Client: A single tryptophan stands out on one strand of this site. What protein is it in, and what is the binder?

Consultant: The target is an ABM domain-containing protein from Actinomycetes, possibly just one domain of it, and the binder is a nanobody. Every structure and outcome here is a model's prediction, untested by experiment.

Client: These are the starting sequences, numbered sequentially along each chain rather than by an antibody scheme.

Target: MITVLARLTSRPGEHESLLAVLTAYADHVKTERGTVVFQLFTEPESPRTVVAFEVYADQEALDEHSRSQQRVELGRHLEELVESASLSWLEPLAGHGLPITSPR

Nanobody: QVQLVESVGGLVQPGDSLRLSCAASGPNFPIYAMAWFRQVPGKEREFVSHIKEDGSTEYADSVEGRFTISRDSAKRTVYLQMNTLAPEDTAAYYCAATFFFFGFVTRPNRYQSWGQGTLVTVSS

Folding the sequences together gives this model.
Amino acid sequence: MITVLARLTSRPGEHESLLAVLTAYADHVKTERGTVVFQLFTEPESPRTVVAFEVYADQEALDEHSRSQQRVELGRHLEELVESASLSWLEPLAGHGLPITSPR
Amino acid sequence: QVQLVESVGGLVQPGDSLRLSCAASGPNFPIYAMAWFRQVPGKEREFVSHIKEDGSTEYADSVEGRFTISRDSAKRTVYLQMNTLAPEDTAAYYCAATFFFFGFVTRPNRYQSWGQGTLVTVSS
């Protein structure tokens, strides 16, 4: 499984637009077979930032997600709305409530 | 993490050529663009060149015609061919990668992955 944490910070004045675009995109993601988790969060101390926690079943699933028409359209919106972004790859360690764990 | 490793730079004479490479390793997340930046101590990182996923390129005015950016067919290694080097090209050169579509990929804050930097010195 491929686990990614993305942080997207909107340009000043664009935070409501960023939330709307990402929320609509998250509804589409429900139809992606290989996307195991796609969860959005806001940060109270950083109101212009949206955090996305993403889990893909394998490389093929990630490639399909990245090439989808909806992802390409999202990217065009993000060019106008986002001031900065970061991406972190995570290795599963342990947990409860998510279908992602690393065997020992 | 996607990690970027630059080739060893060097000390060269004015008018010499040097080729830098930068290889991405780790997760195979699609890379929208790879770029080179450079920094002289006490100054901000300066855009040098980028290459996008569709093969399109852009160069800073100061290097256009002398430097050429390219990448391999796997799209995870980028090269910078630097010709006709001059003392003002002396800097630490950094490779960078972005995983997001941004309209302004000439700014450092558009890039999520960075190399450690490699020093290029052109003697005066």
């Amino acid at each position: 499984m491929i686990t990614v944490l993305a942080r997207l910070t909107s340009r000043p004045g664009e935070h409501e637009s960023l939330l709307a675009v990402l929320t609509a995109y998250a509804d589409h993601v429900k139809t992606e077979r290989g996307t195991v988790v796609f969860q959005l969060f806001t940060e109270p101390e950083s109101p212009r930032t949206v955090v996305a926690f993403e889990v893909y079943a394998d490389q093929e699933a990630l490639d399909e997600h990245s090439r989808s028409q909806q992802r390409v359209e999202l990217g065009r919106h993000l060019e106008e709305l986002v001031e900065s972004a970061s991406l972190s790859w995570l290795e599963p360690l342990a947990g409860h409530g998510l279908p992602i764990t690393s065997p020992r | 993490q996607v990690q970027l490793v630059e080739s060893v730079g060097g000390l060269v004479q004015p008018g010499d050529s040097l080729r830098l490479s930068c290889a991405a390793s780790g997760p195979n997340f699609p890379i929208y663009a790879m770029a080179w930046f450079r920094q002289v101590p006490g100054k901000e990182r300066e855009f040098v060149s980028h290459i996008k996923e569709d093969g399109s390129t852009e160069y800073a005015d100061s290097v256009e015609g002398r430097f050429t950016i390219s990448r391999d067919s796997a799209k995870r290694t980028v090269y910078l061919q630097m010709n006709t080097l001059a003392p003002e090209d002396t800097a630490a050169y950094y490779c960078a990668a972005t995983f997001f579509f941004f309209g302004f990929v000439t700014r450092p804050n558009r890039y999520q992955s960075w190399g450690q930097g490699t020093l290029v010195t052109v003697s005066s």

How do they meet?

Consultant: The nanobody's N-terminus and CDR1 loop gather at that tryptophan, the target's W89, with CDR1 extending to Q59 and L62 on a helix. CDR3 lays phenylalanines across the target's strands and toward G75 and V82. All mutations are in the nanobody, and each step is compared with the running best, initially this design.

Client: What comes of P30->F/F102->H?

Consultant: The calculation disfavors it. P30 in CDR1 rests against the target's L62, and F102 in CDR3 against V82, but the variant cannot be placed reliably. Losing proline's rigidity or making a greasy contact polar could each be responsible.

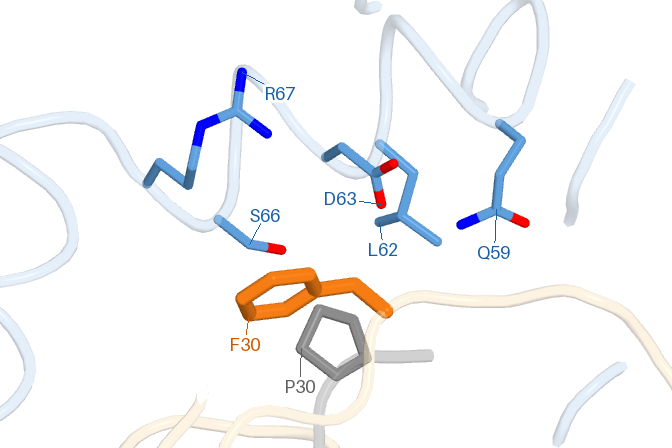
P30->F near target Q59, L62 and S66, with the old side chain gray, the new one orange and target residues blue. The close-ups each come from a single predicted structure, whose polar contacts are dashed; a bond that most other predictions lack is treated as absent in the text.

Client: And F29->V/Q112->N?

Consultant: That is also disfavored. F29 spans the target's L62, L87 and W89, while Q112 in CDR3 lies against S86. Both replacements are shorter and may not reach, though the binding mode is too uncertain to tell.

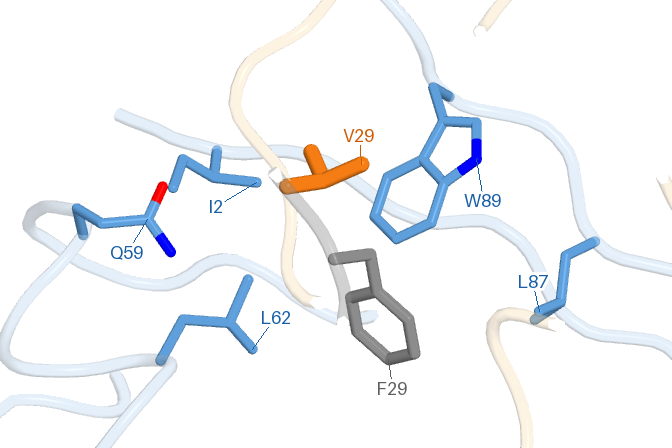
F29->V with target L62, L87 and W89.

Client: What about F104->N?

Consultant: The calculation favors it, and it becomes the running best. F104 in CDR3 has no consistent partner, whereas asparagine grazes the target's E79. The neighboring G103 gains a backbone hydrogen bond to E79, although the nanobody's F99 loses touch with W89. A small polar residue probably suits this acidic spot better than an idle ring.

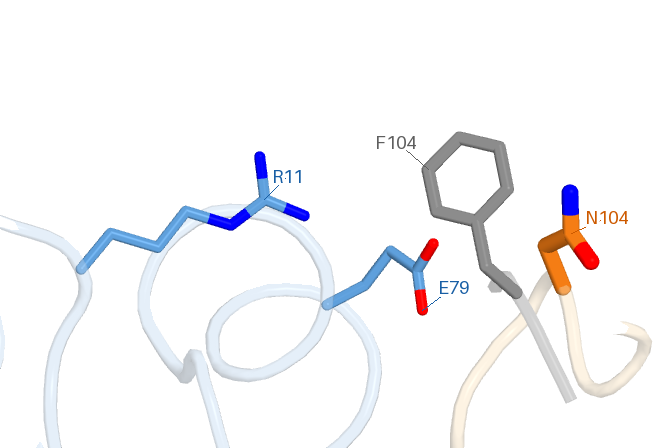
F104->N with target R11 and E79.

Client: How does F29->L/G103->E fare?

Consultant: It is favored, so both mutations join N104 in the running best. Leucine keeps the target's L87 and W89 but gives up V4 and L62. E103 retains the backbone bond to E79 and adds a salt bridge to the target's R76, while the nanobody's Q112 gains a hydrogen bond to the A85 backbone. The charge pair is an appealing explanation, but the two mutations are not separated here.

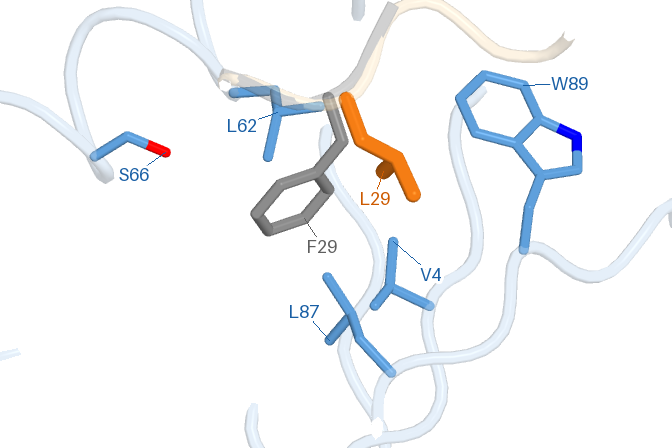
F29->L with target V4, L62, L87 and W89.

Client: What happens with P27->V/E53->Y?

Consultant: The calculation strongly disfavors it. P27 sits against the target's W89, and E53 in CDR2 only brushes R67. No dependable complex emerges for the variant. Proline rings stack well on tryptophan, so that loss may matter, but the bulky tyrosine could too.

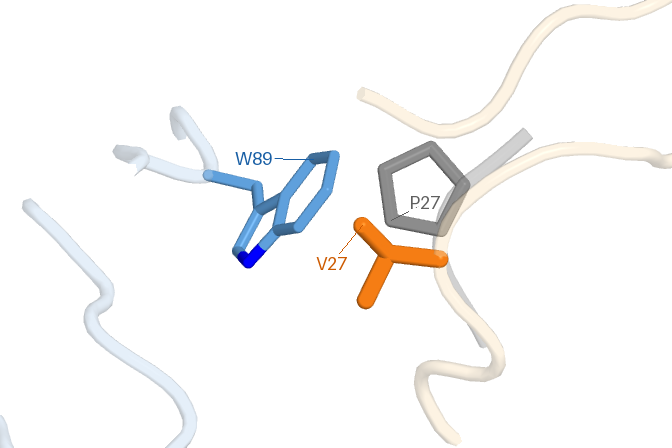
P27->V beside target W89.

Client: And L29->I/F102->H?

Consultant: This pair is heavily disfavored, with no trustworthy placement. In the running best, L29 meets the target's L87 and W89, and F102 covers L78, E79 and V82. Isoleucine stays hydrophobic, so the more polar histidine is the likelier suspect.

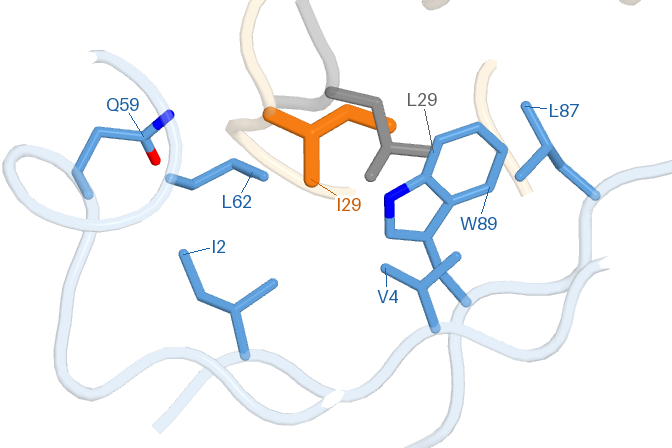
L29->I with target L62, L87 and W89.

Client: What does F100->L/N104->W do?

Consultant: It is disfavored by a wide margin. F100 lies across the target's strands at A6, L8, A85, S86 and L87, and N104 bonds through its backbone to E79. The variant's position is unresolved. Leucine may underfill the strand patch, and tryptophan puts a large ring back at 104.

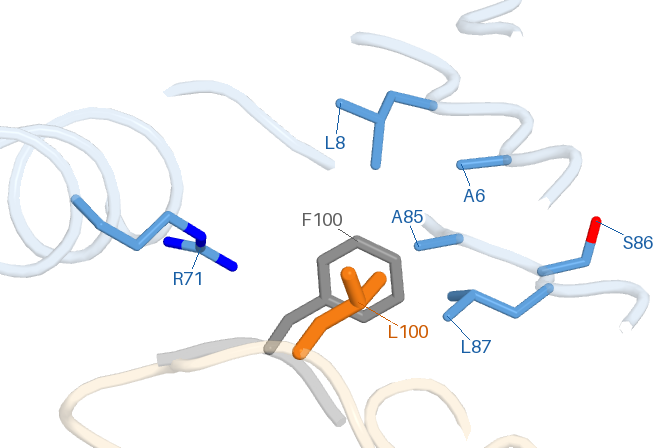
F100->L with target A6, L8, A85 and L87.

Client: What about N28->T/L29->V?

Consultant: The calculation comes out strongly against it. Threonine keeps the backbone hydrogen bond to the target's Q59 but loses asparagine's packing there. Valine touches W89 without reaching L87. In CDR3, F102 leaves V82 and Q112 loses its bond to A85, suggesting that shorter CDR1 side chains unsettle the wider interface.

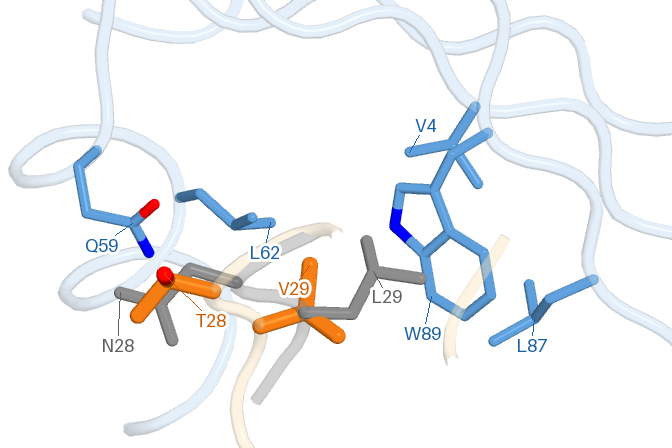
N28->T/L29->V with target Q59, L87 and W89.

Client: How about L29->F/F100->W?

Consultant: It is disfavored. F29 adds the target's V4, L62 and S88 to leucine's partners. W100 keeps A6, L8 and A85 but trades S86 and L87 for R71 and L78. Again F102 loses V82 and Q112 loses A85. Larger rings find new neighbors, apparently at the expense of CDR3's fit.

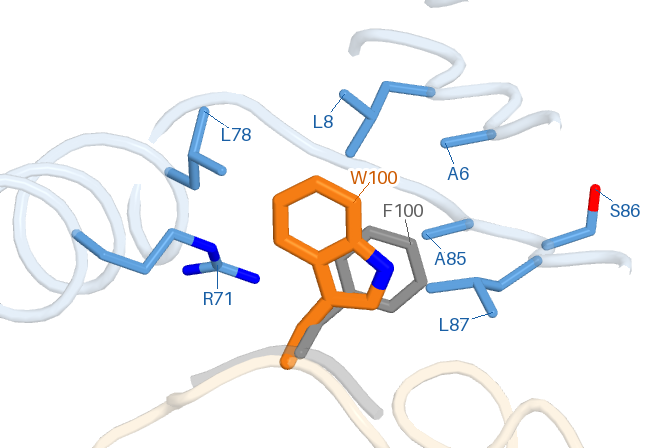
F100->W with target A6, L8, R71, L78 and L87.

Client: And P30->N/N104->F?

Consultant: Strongly disfavored, and the model cannot settle on an arrangement. The pair replaces the proline lying against the target's L62 and S66, and the asparagine whose backbone bonds to E79. Restoring F104 undoes an earlier gain, so proline's share of the loss is unclear.

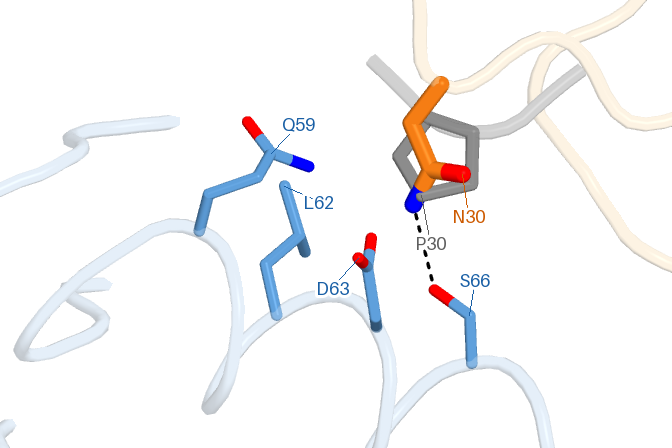
P30->N with target Q59, L62, D63 and S66.

Client: What is the result of L29->I/N109->T?

Consultant: The calculation is about neutral, and the running best stays. Isoleucine meets the target's L87 and W89 just as leucine does. In CDR3, N109's hydrogen bond to the E83 backbone gives way to threonine's faint contact with E83, S84 and A85. That bond seems dispensable, and the tolerance of I29 points further toward H102 as the problem in their earlier pairing.

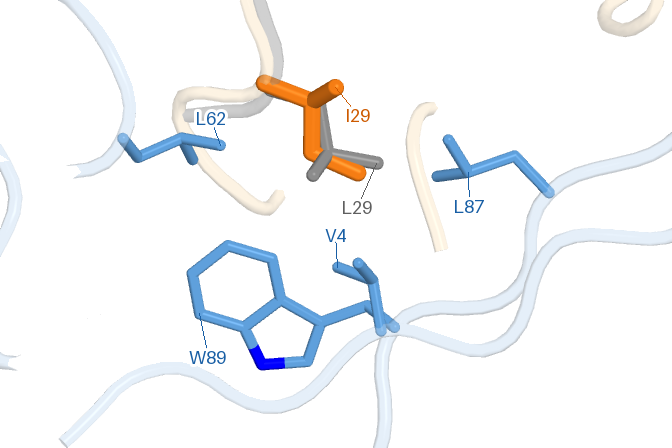
L29->I with target V4, L62, L87 and W89.

Client: What about E103->G/N104->F?

Consultant: It is sharply disfavored. In the running best, both positions make backbone bonds to the target's E79, and E103 pairs with R76. The variant has no credible docking. It amounts to the starting design plus L29, so leucine alone does not sustain the progress.

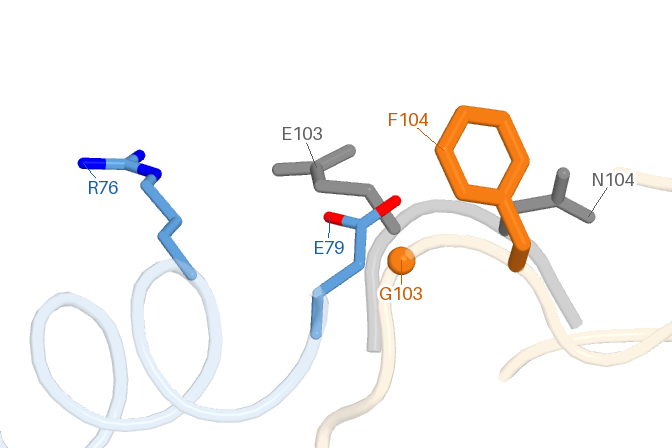
E103->G/N104->F with target R76 and E79.

Client: How does P27->L/F102->I come out?

Consultant: The calculation disfavors it heavily. L27 loses proline's hold on the target's W89. I102 makes a backbone bond to E79 but no longer covers L78 and V82. The nanobody seems to shift: Q1 lets go of S88 and W89, L29 swaps L87 for L62, and F101 picks up E79 and A85. Hydrophobicity without the original shapes appears insufficient.

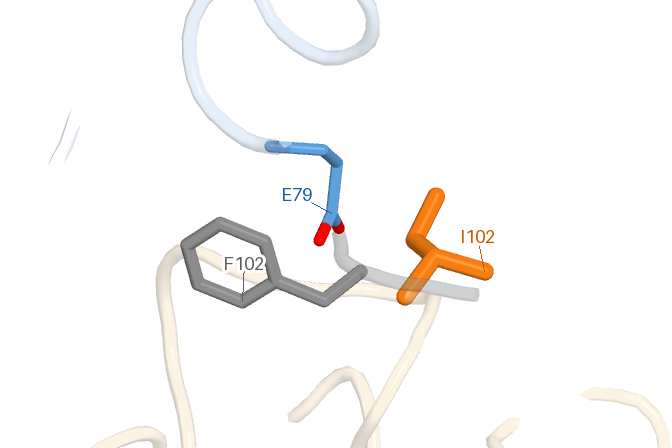
F102->I beside target E79, with the old binder laid onto the new pose.

Client: And F100->W/F101->Y?

Consultant: That is disfavored. Tyrosine touches the target's V72 just as F101 does, so its contacts explain little. W100 again leaves L87 and reaches R71 and L78. With both W100 variants falling behind, phenylalanine looks the better fit.

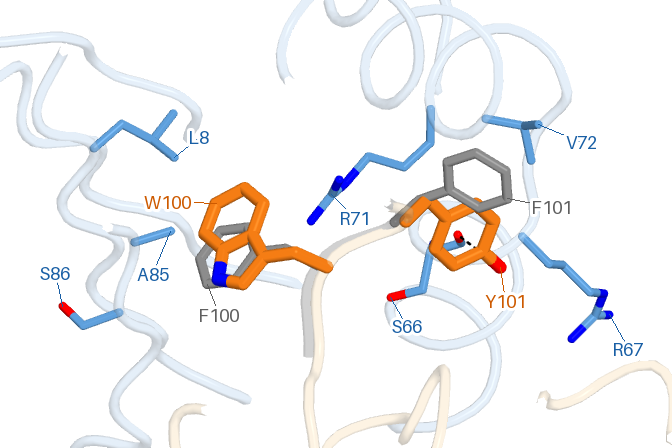
F100->W/F101->Y with target L8, R71, V72 and A85.

Client: What follows from E103->D/R110->S?

Consultant: The calculation disfavors it. Aspartate keeps the salt bridge to the target's R76 and the backbone bond to E79, but brings its negative charge close to E79. Serine relieves R110's proximity to the target's positive R11, yet forfeits its salt bridge to E79 and its bonds to the E79 and V82 backbones. F102 also loses V82, and N109 and Q112 lose their strand hydrogen bonds. The long arginine may brace this part of CDR3.

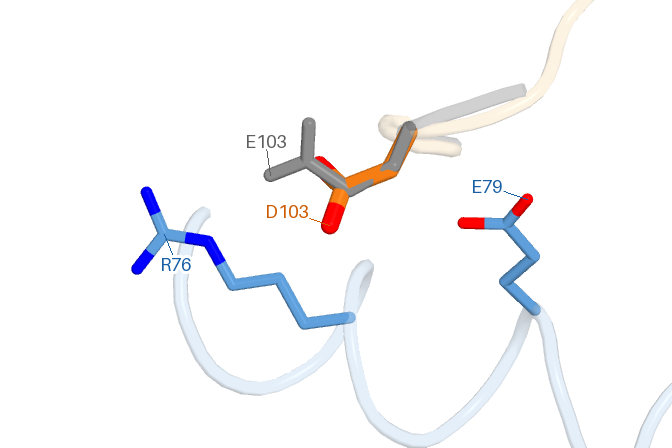
E103->D with target R76 and E79.

Client: What about F99->Y/F102->L?

Consultant: It is strongly disfavored, and its placement is uncertain. F99 touches the target's L87 and bonds through its backbone to R71, while F102 covers L78, E79 and V82. Either an added hydroxyl near L87 or the missing ring at 102 could be the cause.

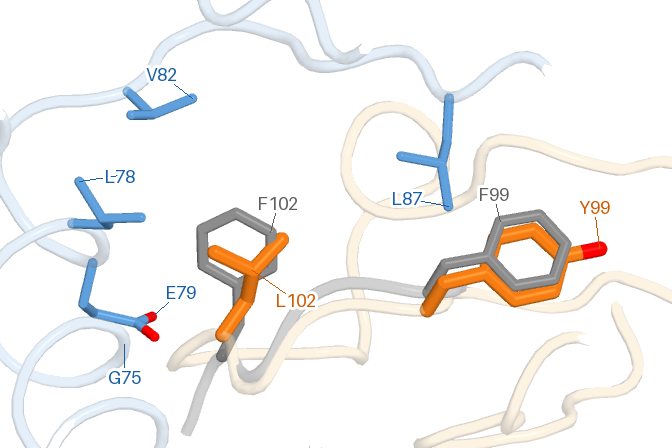
F99->Y/F102->L with target L78, E79, V82 and L87, the variant laid onto the earlier design's pose.

Client: And L29->M/F102->L?

Consultant: The calculation disfavors this by a large margin. Methionine keeps the target's L87 and W89 and adds V4 and L62, and the nanobody's Y32 gains hydrogen bonds to S66 and R71. However, L102 abandons L78, E79 and V82 for V72, which F101 loses, and both E103 and N104 lose their backbone bonds to E79. That suggests F102 holds the loop in register.

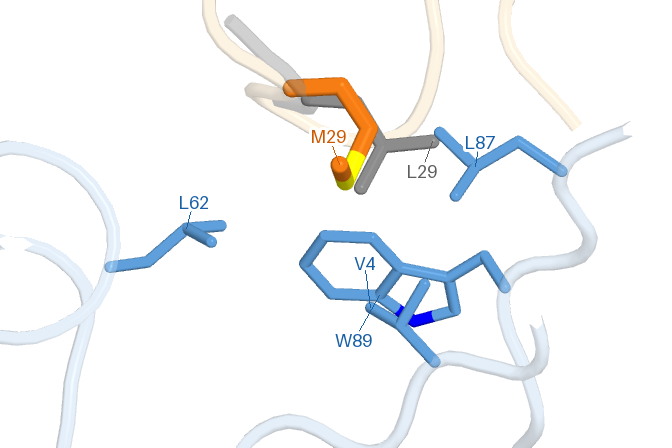
L29->M with target V4, L62, L87 and W89.

Client: How does F101->G/V105->P fare?

Consultant: It is favored by the calculation and becomes the running best. Glycine gives up F101's contact with the target's V72 and just skims G75. Proline lightly touches E79, where V105 has no regular partner. Y32 in CDR1 settles against S66 and hydrogen bonds to its backbone and to R71, this time with the E79 bonds intact. Glycine may make room while proline stiffens the loop, but neither can be credited alone.

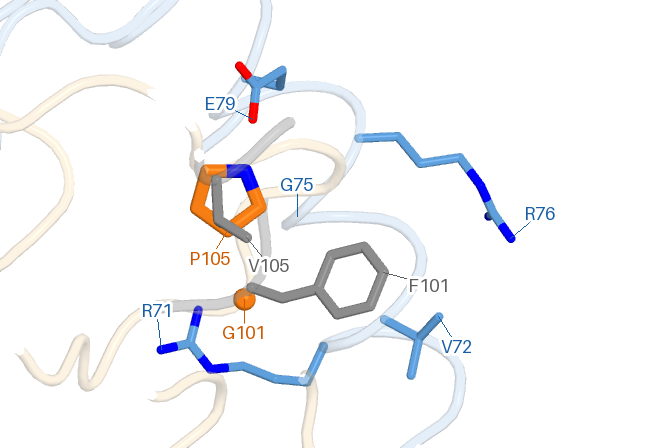
F101->G/V105->P with target R71, V72, G75 and E79.

Client: Which design is best overall?

Consultant: That one, carrying F29->L/F101->G/G103->E/F104->N/V105->P. The calculation favors it greatly over the start and is confident about its interface.

Final nanobody: QVQLVESVGGLVQPGDSLRLSCAASGPNLPIYAMAWFRQVPGKEREFVSHIKEDGSTEYADSVEGRFTISRDSAKRTVYLQMNTLAPEDTAAYYCAATFFGFENPTRPNRYQSWGQGTLVTVSS

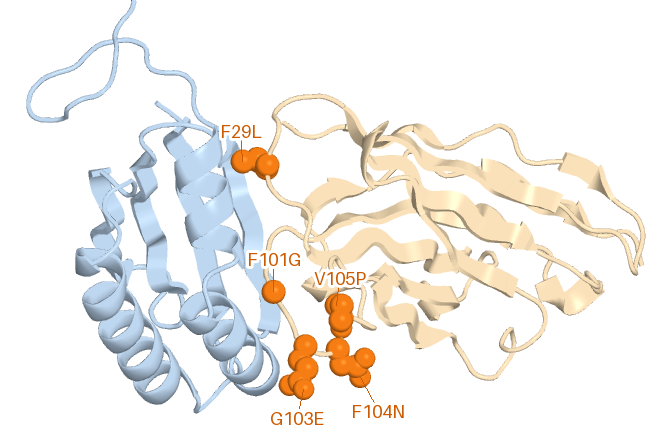
The final complex, with the target pale blue, the nanobody pale orange and side chains that differ from the start as orange spheres.

Client: So what does this target want from a binder?

Consultant: The predictions favor hydrophobic side chains of particular shapes, although most evidence comes from paired mutations. In CDR1, that means P27 against the target's W89, leucine or possibly isoleucine at 29 reaching both L87 and W89, and P30 against L62. N28 and Y32 supply hydrogen bonds to the target's Q59, S66 and R71. In CDR3, they favor F99 at L87, F100 across the strands and F102 over L78 and V82.

Around the target's R76 and E79, they favor polar partners: glutamate at 103, asparagine at 104 and arginine at 110, with G101 and P105 flanking the loop's backbone bonds to E79. In the final model, E103 lies against R76 without a clear salt bridge, and the nanobody's R107 and R110 sit near the like charge of the target's R11.

The calculation disfavors variants with valine at 29, leucine or tryptophan at 100, an aromatic ring at 104, or any of the replacements tried for P27, P30 and F102. Extra contacts do not appear to compensate for pulling CDR3 away from the target's E79 and V82.